Substitutions in a nanobody directed at V-type ATP synthase subunit F

The target is V-type ATP synthase subunit F from a Candidatus Woesearchaeota archaeon.

Target sequence: MELAVIGREDFCLGFSLAGVRNVFETESPADSLGKVFENAGVGVVVFDESLAEKLDEFEKAKIEASVMPVFVMLSLKEERDDLKRMIKKTLGIEL

Starting nanobody, numbered sequentially along the chain: QVQLQESGGGLVQAGGSLRLSCAASGSTVSDYIMTWYRQAPGKQREWVATMNTQGFLFYASSVEGRFTLSRDNAKNTVYLQMNSLKPEDTAVYYCNLKDPDSDYWGQGTQVTVSS

This is the structural model for those sequences.
């Protein structure tokens, strides 16, 4: 099970520098959503909350209902340590 | 064994251009996060630019608009095109290949920009 990230440039840079492979930098998330749904190996998607306004109601409902992958909506002002704790709590995965 | 070889450094006058190369063996560069760092004498190593595995490009603000990353998969090589060079760009430039489990460095190539 792998982690994916969808976000704007500043959201994505830290994940890429930390070595996360499935990092999709975008201003228009629809195509990136397609890619993560097509990849059966992705169990968790960290989604940049600043992009939520770019989603239509169908996309929002799909994300909210998804259990594989599960979506974690985060903002840039959350610290990386908070993210690690949230992922650990939700999935039992040590980072 | 993964090995990285930087090349393309040299002496250039301010305003000039250089293209650095990072050729990899023992790995496929498109499967890794490829990063350039630089270090001037007496200073800490500075992040310059990153290409992630999905092909997205990130630049330090001090080089954005002047430096360009690219990749040639057939040659298994990442390039840093450096334009409008300034004396403050003088440093040893290092290529880094990284995934969650691995962190490999080249030996560096010297770039010297004269005023």
């Amino acid at each position: 099970m792998e982690l994916a990230v969808i976000g704007r440039e500043d959201f994505c840079l830290g994940f890429s520098l930390a070595g996360v492979r499935n990092v999709f930098e975008t201003e228009s998330p629809a195509d990136s959503l397609g890619k993560v749904f097509e990849n059966a190996g992705v169990g968790v998607v960290v989604f940049d909350e600043s992009l939520a306004e770019k989603l239509d109601e169908f996309e929002k409902a799909k994300i909210e209902a998804s259990v594989m992958p599960v979506f974690v909506m985060l903002s840039l002002k959350e610290e990386r340590d908070d993210l690690k704790r949230m992922i650990k709590k939700t999935l039992g995965i040590e980072l | 064994q993964v090995q990285l070889q930087e090349s393309g450094g040299g002496l250039v006058q301010a305003g000039g251009s250089l293209r650095l190369s990072c050729a990899a063996s023992g790995s496929t560069v498109s499967d890794y996060i490829m990063t350039w760092y630089r270090q001037a004498p007496g200073k800490q190593r500075e992040w310059v630019a990153t290409m992630n595995t999905q092909g997205f490009l990130f630049y330090a603000s001090s080089v954005e608009g002047r430096f360009t990353l690219s990749r040639d998969n057939a040659k298994n090589t990442v390039y840093l095109q450096m334009n409008s060079l300034k004396p403050e760009d003088t440093a040893v430039y290092y290529c880094n290949l990284k995934d969650p489990d691995s962190d490999y460095w080249g030996q560096g190539t010297q770039v010297t920009v004269s005023s």

All structures and binding changes described here are computational predictions, unconfirmed by measurement.

The first candidate carries Phe56Lys in the binder's CDR2, and its predicted affinity is sharply down. In the starting design, our initial reference, Phe56 lies against a target strand at Val23, Phe24 and Glu25. Lysine might seem a natural partner for that glutamate, but the candidate has no reliable bound pose. A flexible, charged chain is probably a poor replacement for a flat ring on this surface.

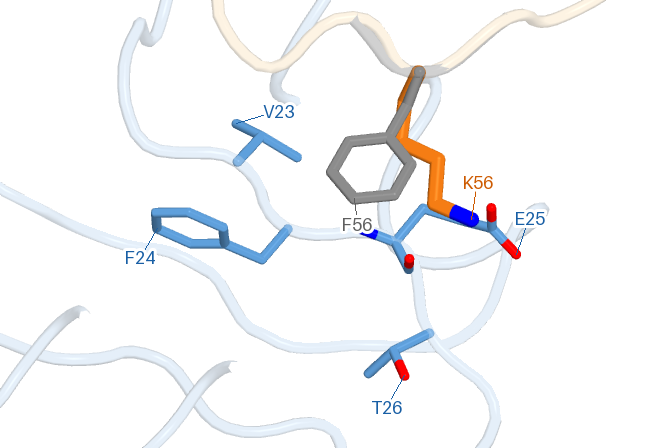
Phe56Lys is overlaid on the reference pose near Val23, Phe24 and Glu25, with the old side chain in gray, the new one in orange and target residues in blue. These views use one predicted model apiece and draw its polar contacts as dashes; the discussion ignores those that don't recur across predictions.

For Phe56Arg, the computed verdict is much weaker binding. Arginine has a planar end group that can stack somewhat as a ring does, yet the model cannot place this candidate with confidence. Neither positive residue appears to gain enough from the target's Glu25 to make up for losing phenylalanine.

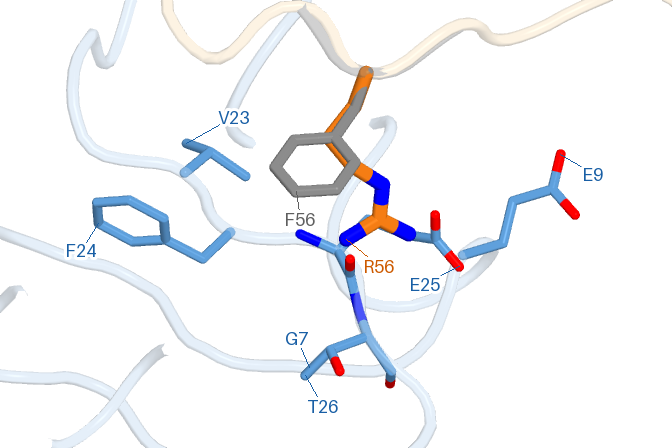
Phe56Arg is overlaid on the reference pose near the target's Val23, Phe24 and Glu25.

Against the reference, the Phe58Arg candidate loses heavily on predicted affinity. The binder's Phe58, also in CDR2, touches the target's helical residues Glu9, Cys12 and Leu13 and reaches Glu25 on the strand. With arginine, no dependable pose emerges. Despite the glutamates, this patch seems to favor a broad nonpolar side chain, plausibly because it covers Cys12 and Leu13.

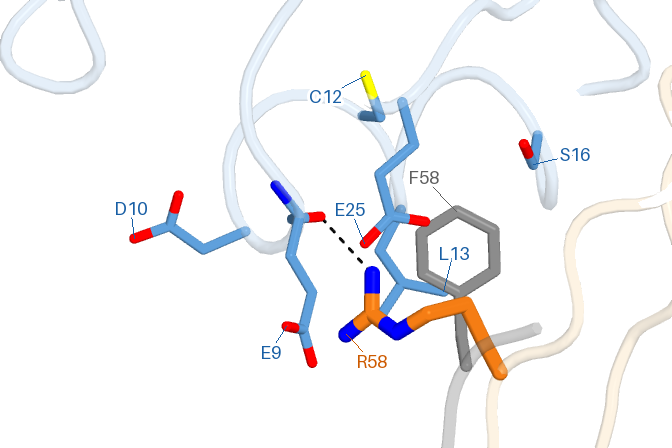
Phe58Arg is shown with the target's Glu9, Cys12, Leu13 and Glu25.

In the next candidate, Thr53Gln in CDR2 lowers predicted binding. Thr53 rests against Arg21 in a target loop and hydrogen bonds to its backbone. Glutamine can also form hydrogen bonds, but it is longer, more flexible and unbranched near the main chain. The pose becomes uncertain, so we can only suggest that its shape fits this spot less well.

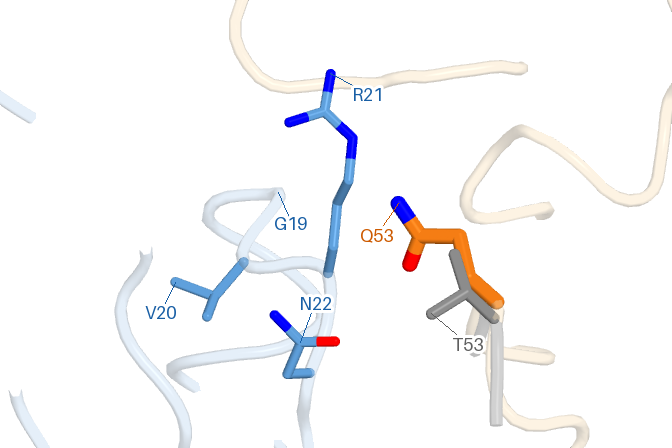
Position 53 with Thr53Gln appears beside the target loop from Gly19 to Asn22.

With Phe56Asp and Asp99Asn together, modelled binding worsens greatly, and no trustworthy pose is found. The first substitution replaces the ring with a negative charge near the target's Glu25. The second neutralizes a CDR3 residue that only grazes the target's Gly19 and Arg21. Earlier results make position 56 the likelier cause, but this pair cannot separate the effects.

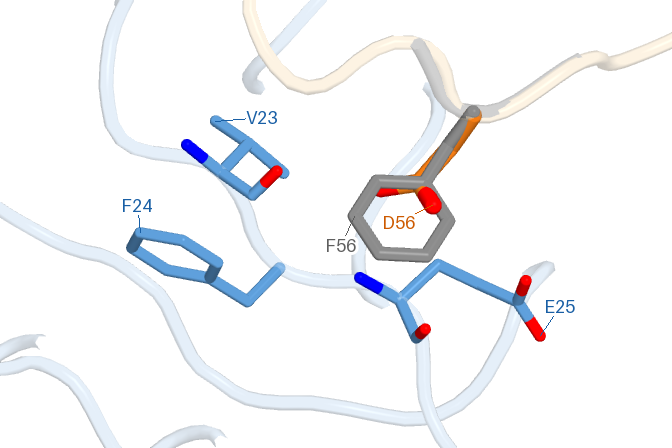
Phe56Asp is overlaid on the reference pose next to the target's Val23, Phe24 and Glu25.

According to the prediction, Asn52Asp makes the binder far worse at holding the target. Asn52, in CDR2, hydrogen bonds to the target's Ser16 and to the backbone of Val23, linking helix and strand. Aspartate has almost the same shape, but it is charged and lacks the amide's hydrogen bond donor. Its placement is unresolved, which suggests that matching size is not enough here.

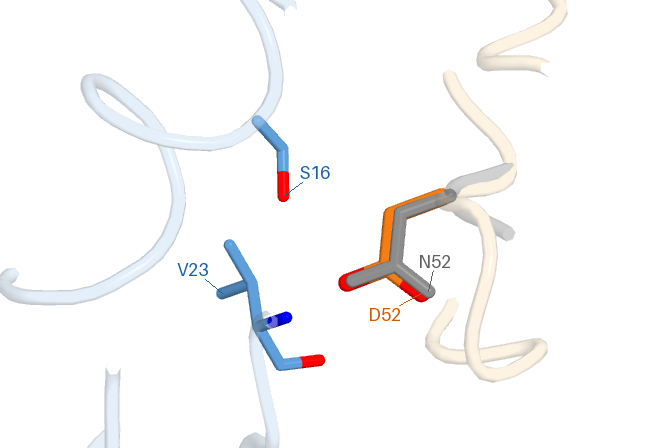
Asn52Asp is overlaid on the reference pose with the target's Ser16 and Val23.

The Phe56Leu candidate comes back with predicted affinity steeply down. Leucine keeps the position nonpolar, so added charge cannot be the whole explanation for the earlier losses here. Again the model settles on no convincing complex. The strand from Val23 to Glu25 of the target seems to need the breadth or flatness of a ring. The starting design remains the reference.

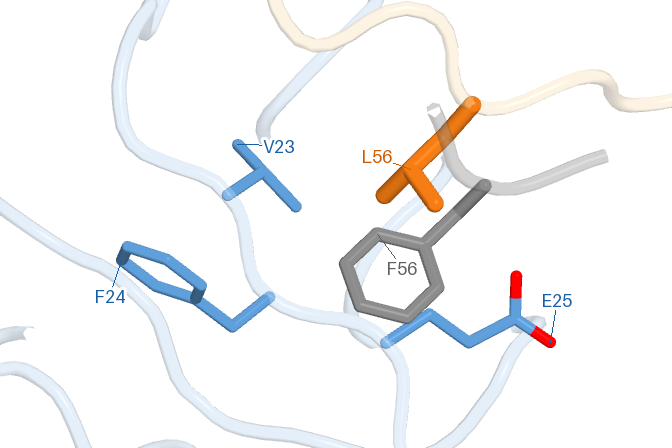
Phe56Leu is drawn against the target's Val23, Phe24 and Glu25.

For Ile33Thr combined with Asp101Ser, the computed verdict is improved binding. Ile33, in CDR1, leans on the target's Gly19, whereas threonine keeps the branched shape and adds a hydroxyl, forming a hydrogen bond to the backbone of the target's Ser16. Position 101, in CDR3, has no lasting target contact with either residue. The new hydrogen bond is a plausible source of the gain, although neither substitution is tested alone. Both are carried forward in the new reference.

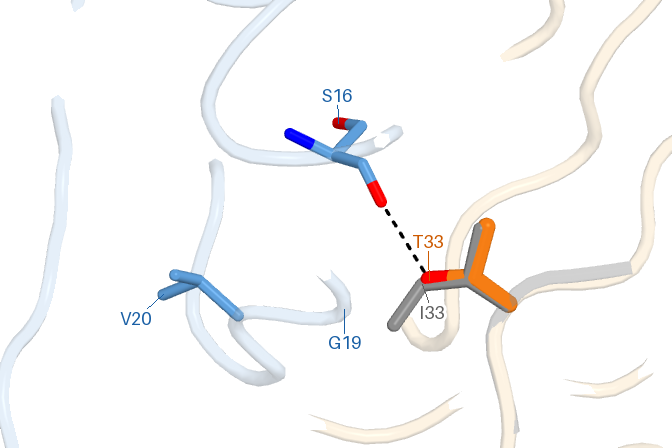
Ile33Thr is shown near the target's Ser16, Gly19 and Val20, with the earlier binder overlaid on the candidate's pose.

Compared with this reference, the Asn52Tyr candidate loses by a wide margin on predicted affinity. Asn52 still bridges the target's Ser16 and Val23. Tyrosine offers a hydroxyl, but at the far end of a bulky ring, where it is unlikely to reproduce those close hydrogen bonds. Crowding is a reasonable guess, though no pose is firm enough to confirm it.

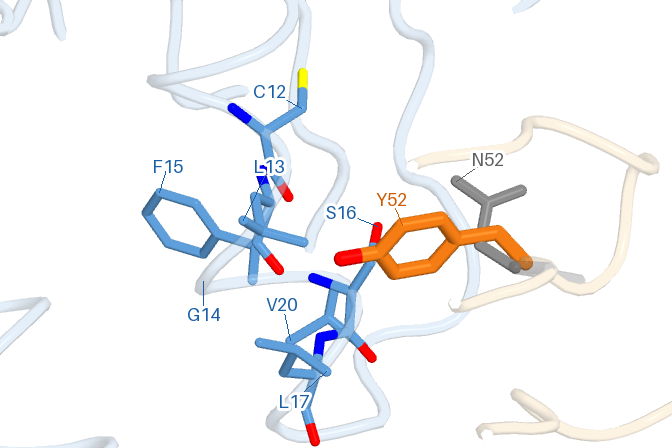
Asn52Tyr is overlaid on the reference pose among target residues including Leu13, Ser16, Leu17 and Val20.

Here Asn52His greatly lowers predicted binding. Histidine is smaller than tyrosine and can both donate and accept hydrogen bonds, yet it too leaves the binding arrangement in doubt. Reaching the target's Ser16 and the Val23 backbone together appears to depend on the particular geometry of asparagine's amide.

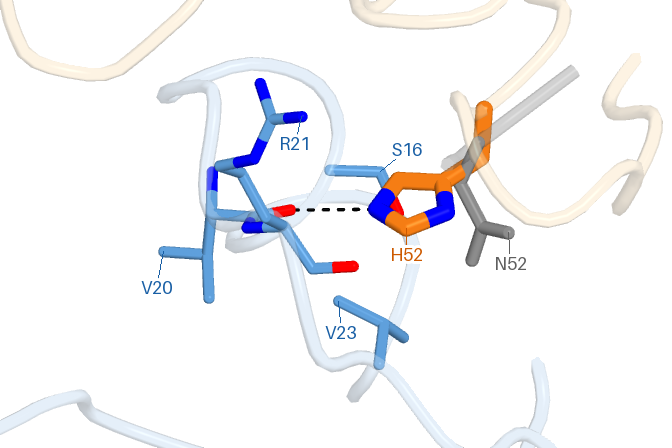
Asn52His is displayed with the target's Ser16, Val20, Arg21 and Val23.

Binding with Asp99Gln is predicted to worsen. In the current reference, the binder's Asp99 sits against the target's Arg21 and forms a salt bridge with it, a closer engagement than in the starting design. Neutral glutamine keeps no stable target contact, and the neighboring Pro100 loses its hold on the target's Gly19. The cost probably reflects both the missing charge pair and a disturbance of CDR3.

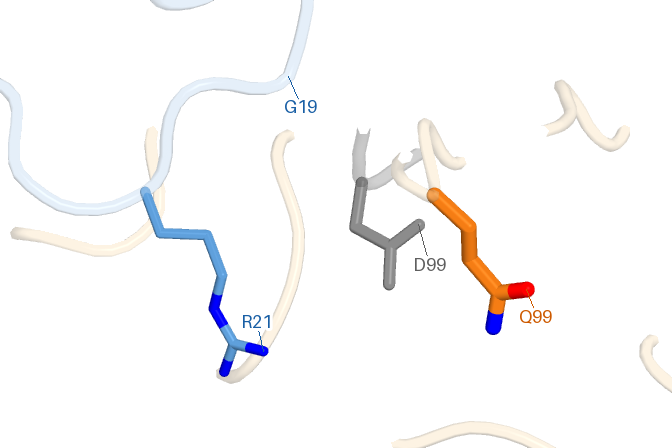
Asp99Gln is shown near the target's Gly19 and Arg21.

The prediction for Asn52Asp, now made on the reference containing Thr33 and Ser101, is that the binder becomes much worse at holding the target. As before, exchanging the amide that bonds to the target's Ser16 and Val23 gives no credible pose. The need for asparagine seems to hold in both backgrounds.

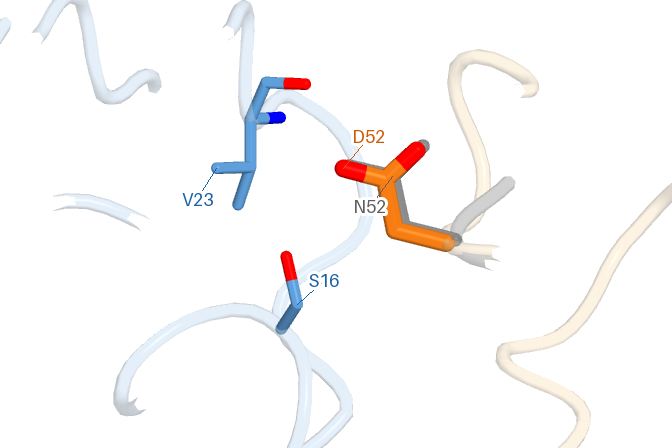
The target's Ser16 and Val23 are drawn with Asn52Asp, overlaid on the reference pose.

A candidate pairing Phe56Tyr with Phe58Val has its predicted affinity far down. Tyr56 preserves the contacts with the target's Phe24 and Glu25 that phenylalanine makes in this reference. Val58 still touches the target's Glu9 and Leu13, but no longer reaches Cys12 or Glu25. This points toward the smaller side chain at 58 as the problem, although a penalty from the tyrosine hydroxyl cannot be excluded.

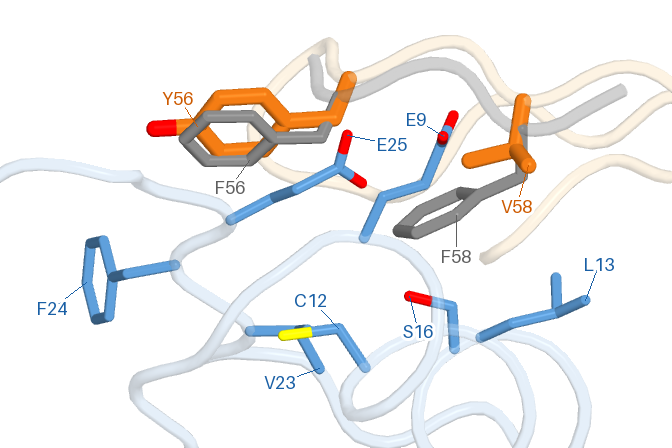
Phe56Tyr and Phe58Val are shown with target residues including Glu9, Cys12, Leu13, Phe24 and Glu25.

The computed verdict on Asp99Glu is weaker binding. Glutamate retains the negative charge, but the salt bridge to the target's Arg21 disappears and position 99 is left without a persistent contact. The binder's Lys98 picks up the target's Gly19 while Pro100 lets go of it. Since glutamine and glutamate are both longer than aspartate, side-chain geometry may matter as much as charge in this reference.

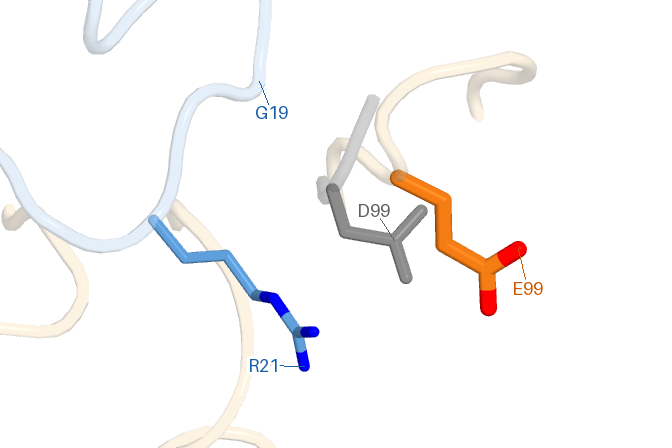
Asp99Glu appears alongside the target's Gly19 and Arg21.

Set against the reference, the Thr53Ile candidate wins on predicted affinity. Isoleucine gives up threonine's hydrogen bond to the target's Arg21 backbone but stays in contact with that residue. Elsewhere, the binder's Asn52 and Phe58 gain close contact with the target's Ser16, while Asp31 loses its backbone hydrogen bond to Arg21 and Asp99 loses its contact and salt bridge there.

Isoleucine shares threonine's branching, which glutamine lacks, and its nonpolar surface may suit the hydrocarbon part of the arginine. A snugger fit around Ser16 may also help to outweigh the lost polar interactions. This candidate becomes the reference.

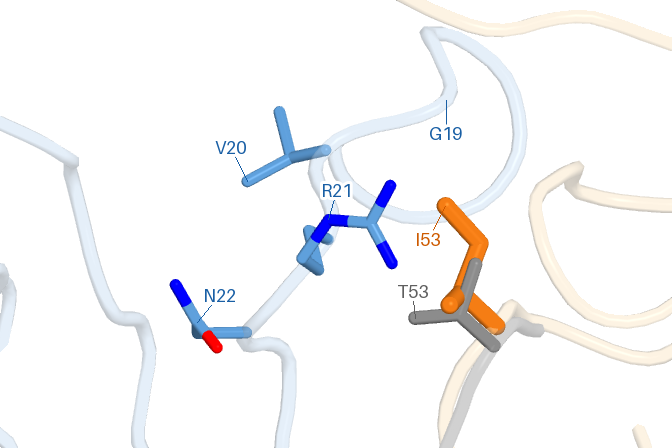
Thr53Ile is drawn beside the target's Gly19, Val20, Arg21 and Asn22.

Here Asp99Ile raises predicted binding. Both the old and new residues merely brush the target's Ala18 and Gly19, so the contacts do not explain the gain. Notice, however, that Asp99 has already lost its salt bridge in this reference, and removing an unpaired charge near the interface may be favorable. The glutamine and glutamate results come from a background where that bridge was intact. Ile99 is carried forward.

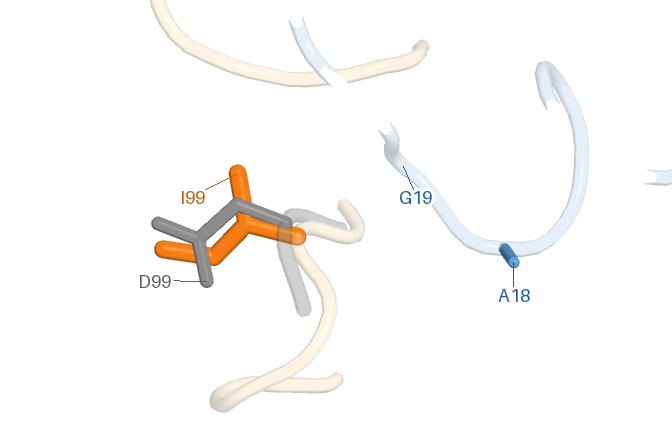
Asp99Ile is shown with the target's Ala18 and Gly19.

With Ile99Trp and Pro100Lys together, modelled binding worsens markedly. Tryptophan reaches the target's Arg21, but Lys100 only skims Ala18 and Gly19, where proline sat firmly against Gly19. The binder's Phe58 also loses contact with the target's Ser16. Removing proline may loosen CDR3, or the large ring may shift the binder, and the pair does not tell us which.

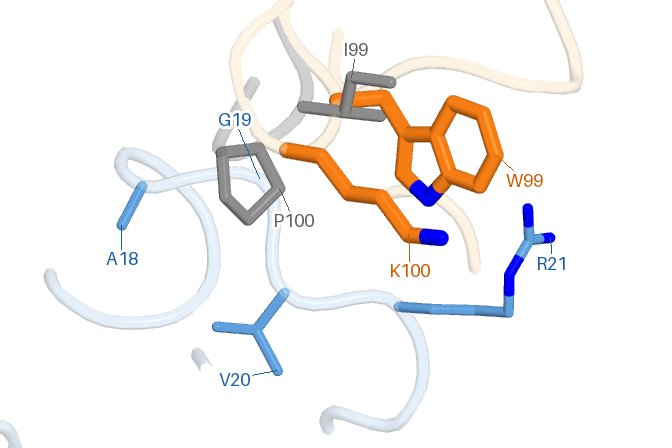
Ile99Trp and Pro100Lys are shown near the target's Ala18, Gly19, Val20 and Arg21.

The best design overall is therefore the reference carrying Ile33Thr, Thr53Ile, Asp99Ile and Asp101Ser. It has a confidently modelled interface and is predicted to bind far better than the starting nanobody.

Final sequence: QVQLQESGGGLVQAGGSLRLSCAASGSTVSDYTMTWYRQAPGKQREWVATMNIQGFLFYASSVEGRFTLSRDNAKNTVYLQMNSLKPEDTAVYYCNLKIPSSDYWGQGTQVTVSS

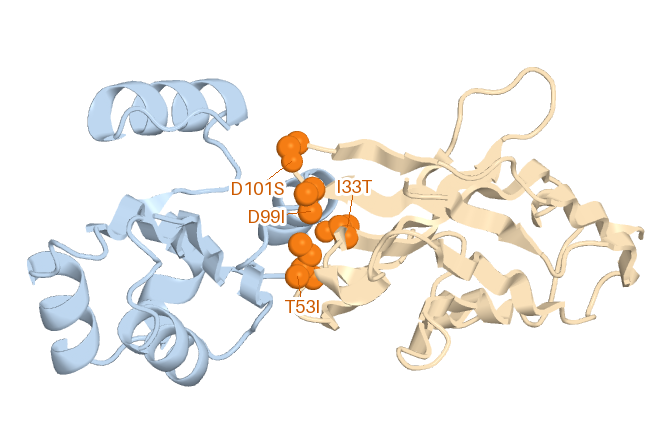
The whole final complex shows the target in pale blue and the binder in pale orange, with side chains that differ from the start as orange spheres.

For this target, the predictions favor an interface centered on the binder's CDR2. They favor asparagine at 52, hydrogen bonded to the target's Ser16 and Val23 backbone, with phenylalanine at 56 over Phe24 and Glu25 and phenylalanine at 58 spanning the helix and Glu25. Position 53 does best with a branched, nonpolar side chain against the target's Arg21. Threonine at 33, introduced together with Ser101, supplies a hydrogen bond to the target's Ser16 backbone.

Around this core, the binder's Trp47 and Thr50 meet the target's Leu13 and Leu17, Gln54 bonds to the Arg21 backbone, and Lys98 and Pro100 cover Ala18 and Gly19. None of these binder residues is varied alone, so their individual importance is unknown. Position 99 depends on context: aspartate is preferred to glutamine or glutamate while it pairs with Arg21, and isoleucine is preferred to aspartate once that pairing is gone.

The predictions argue against trading either phenylalanine for a charged or smaller side chain, even with target glutamates nearby. They also disfavor a charge or a ring at 52, glutamine at 53, and the combination of tryptophan at 99 with lysine at 100.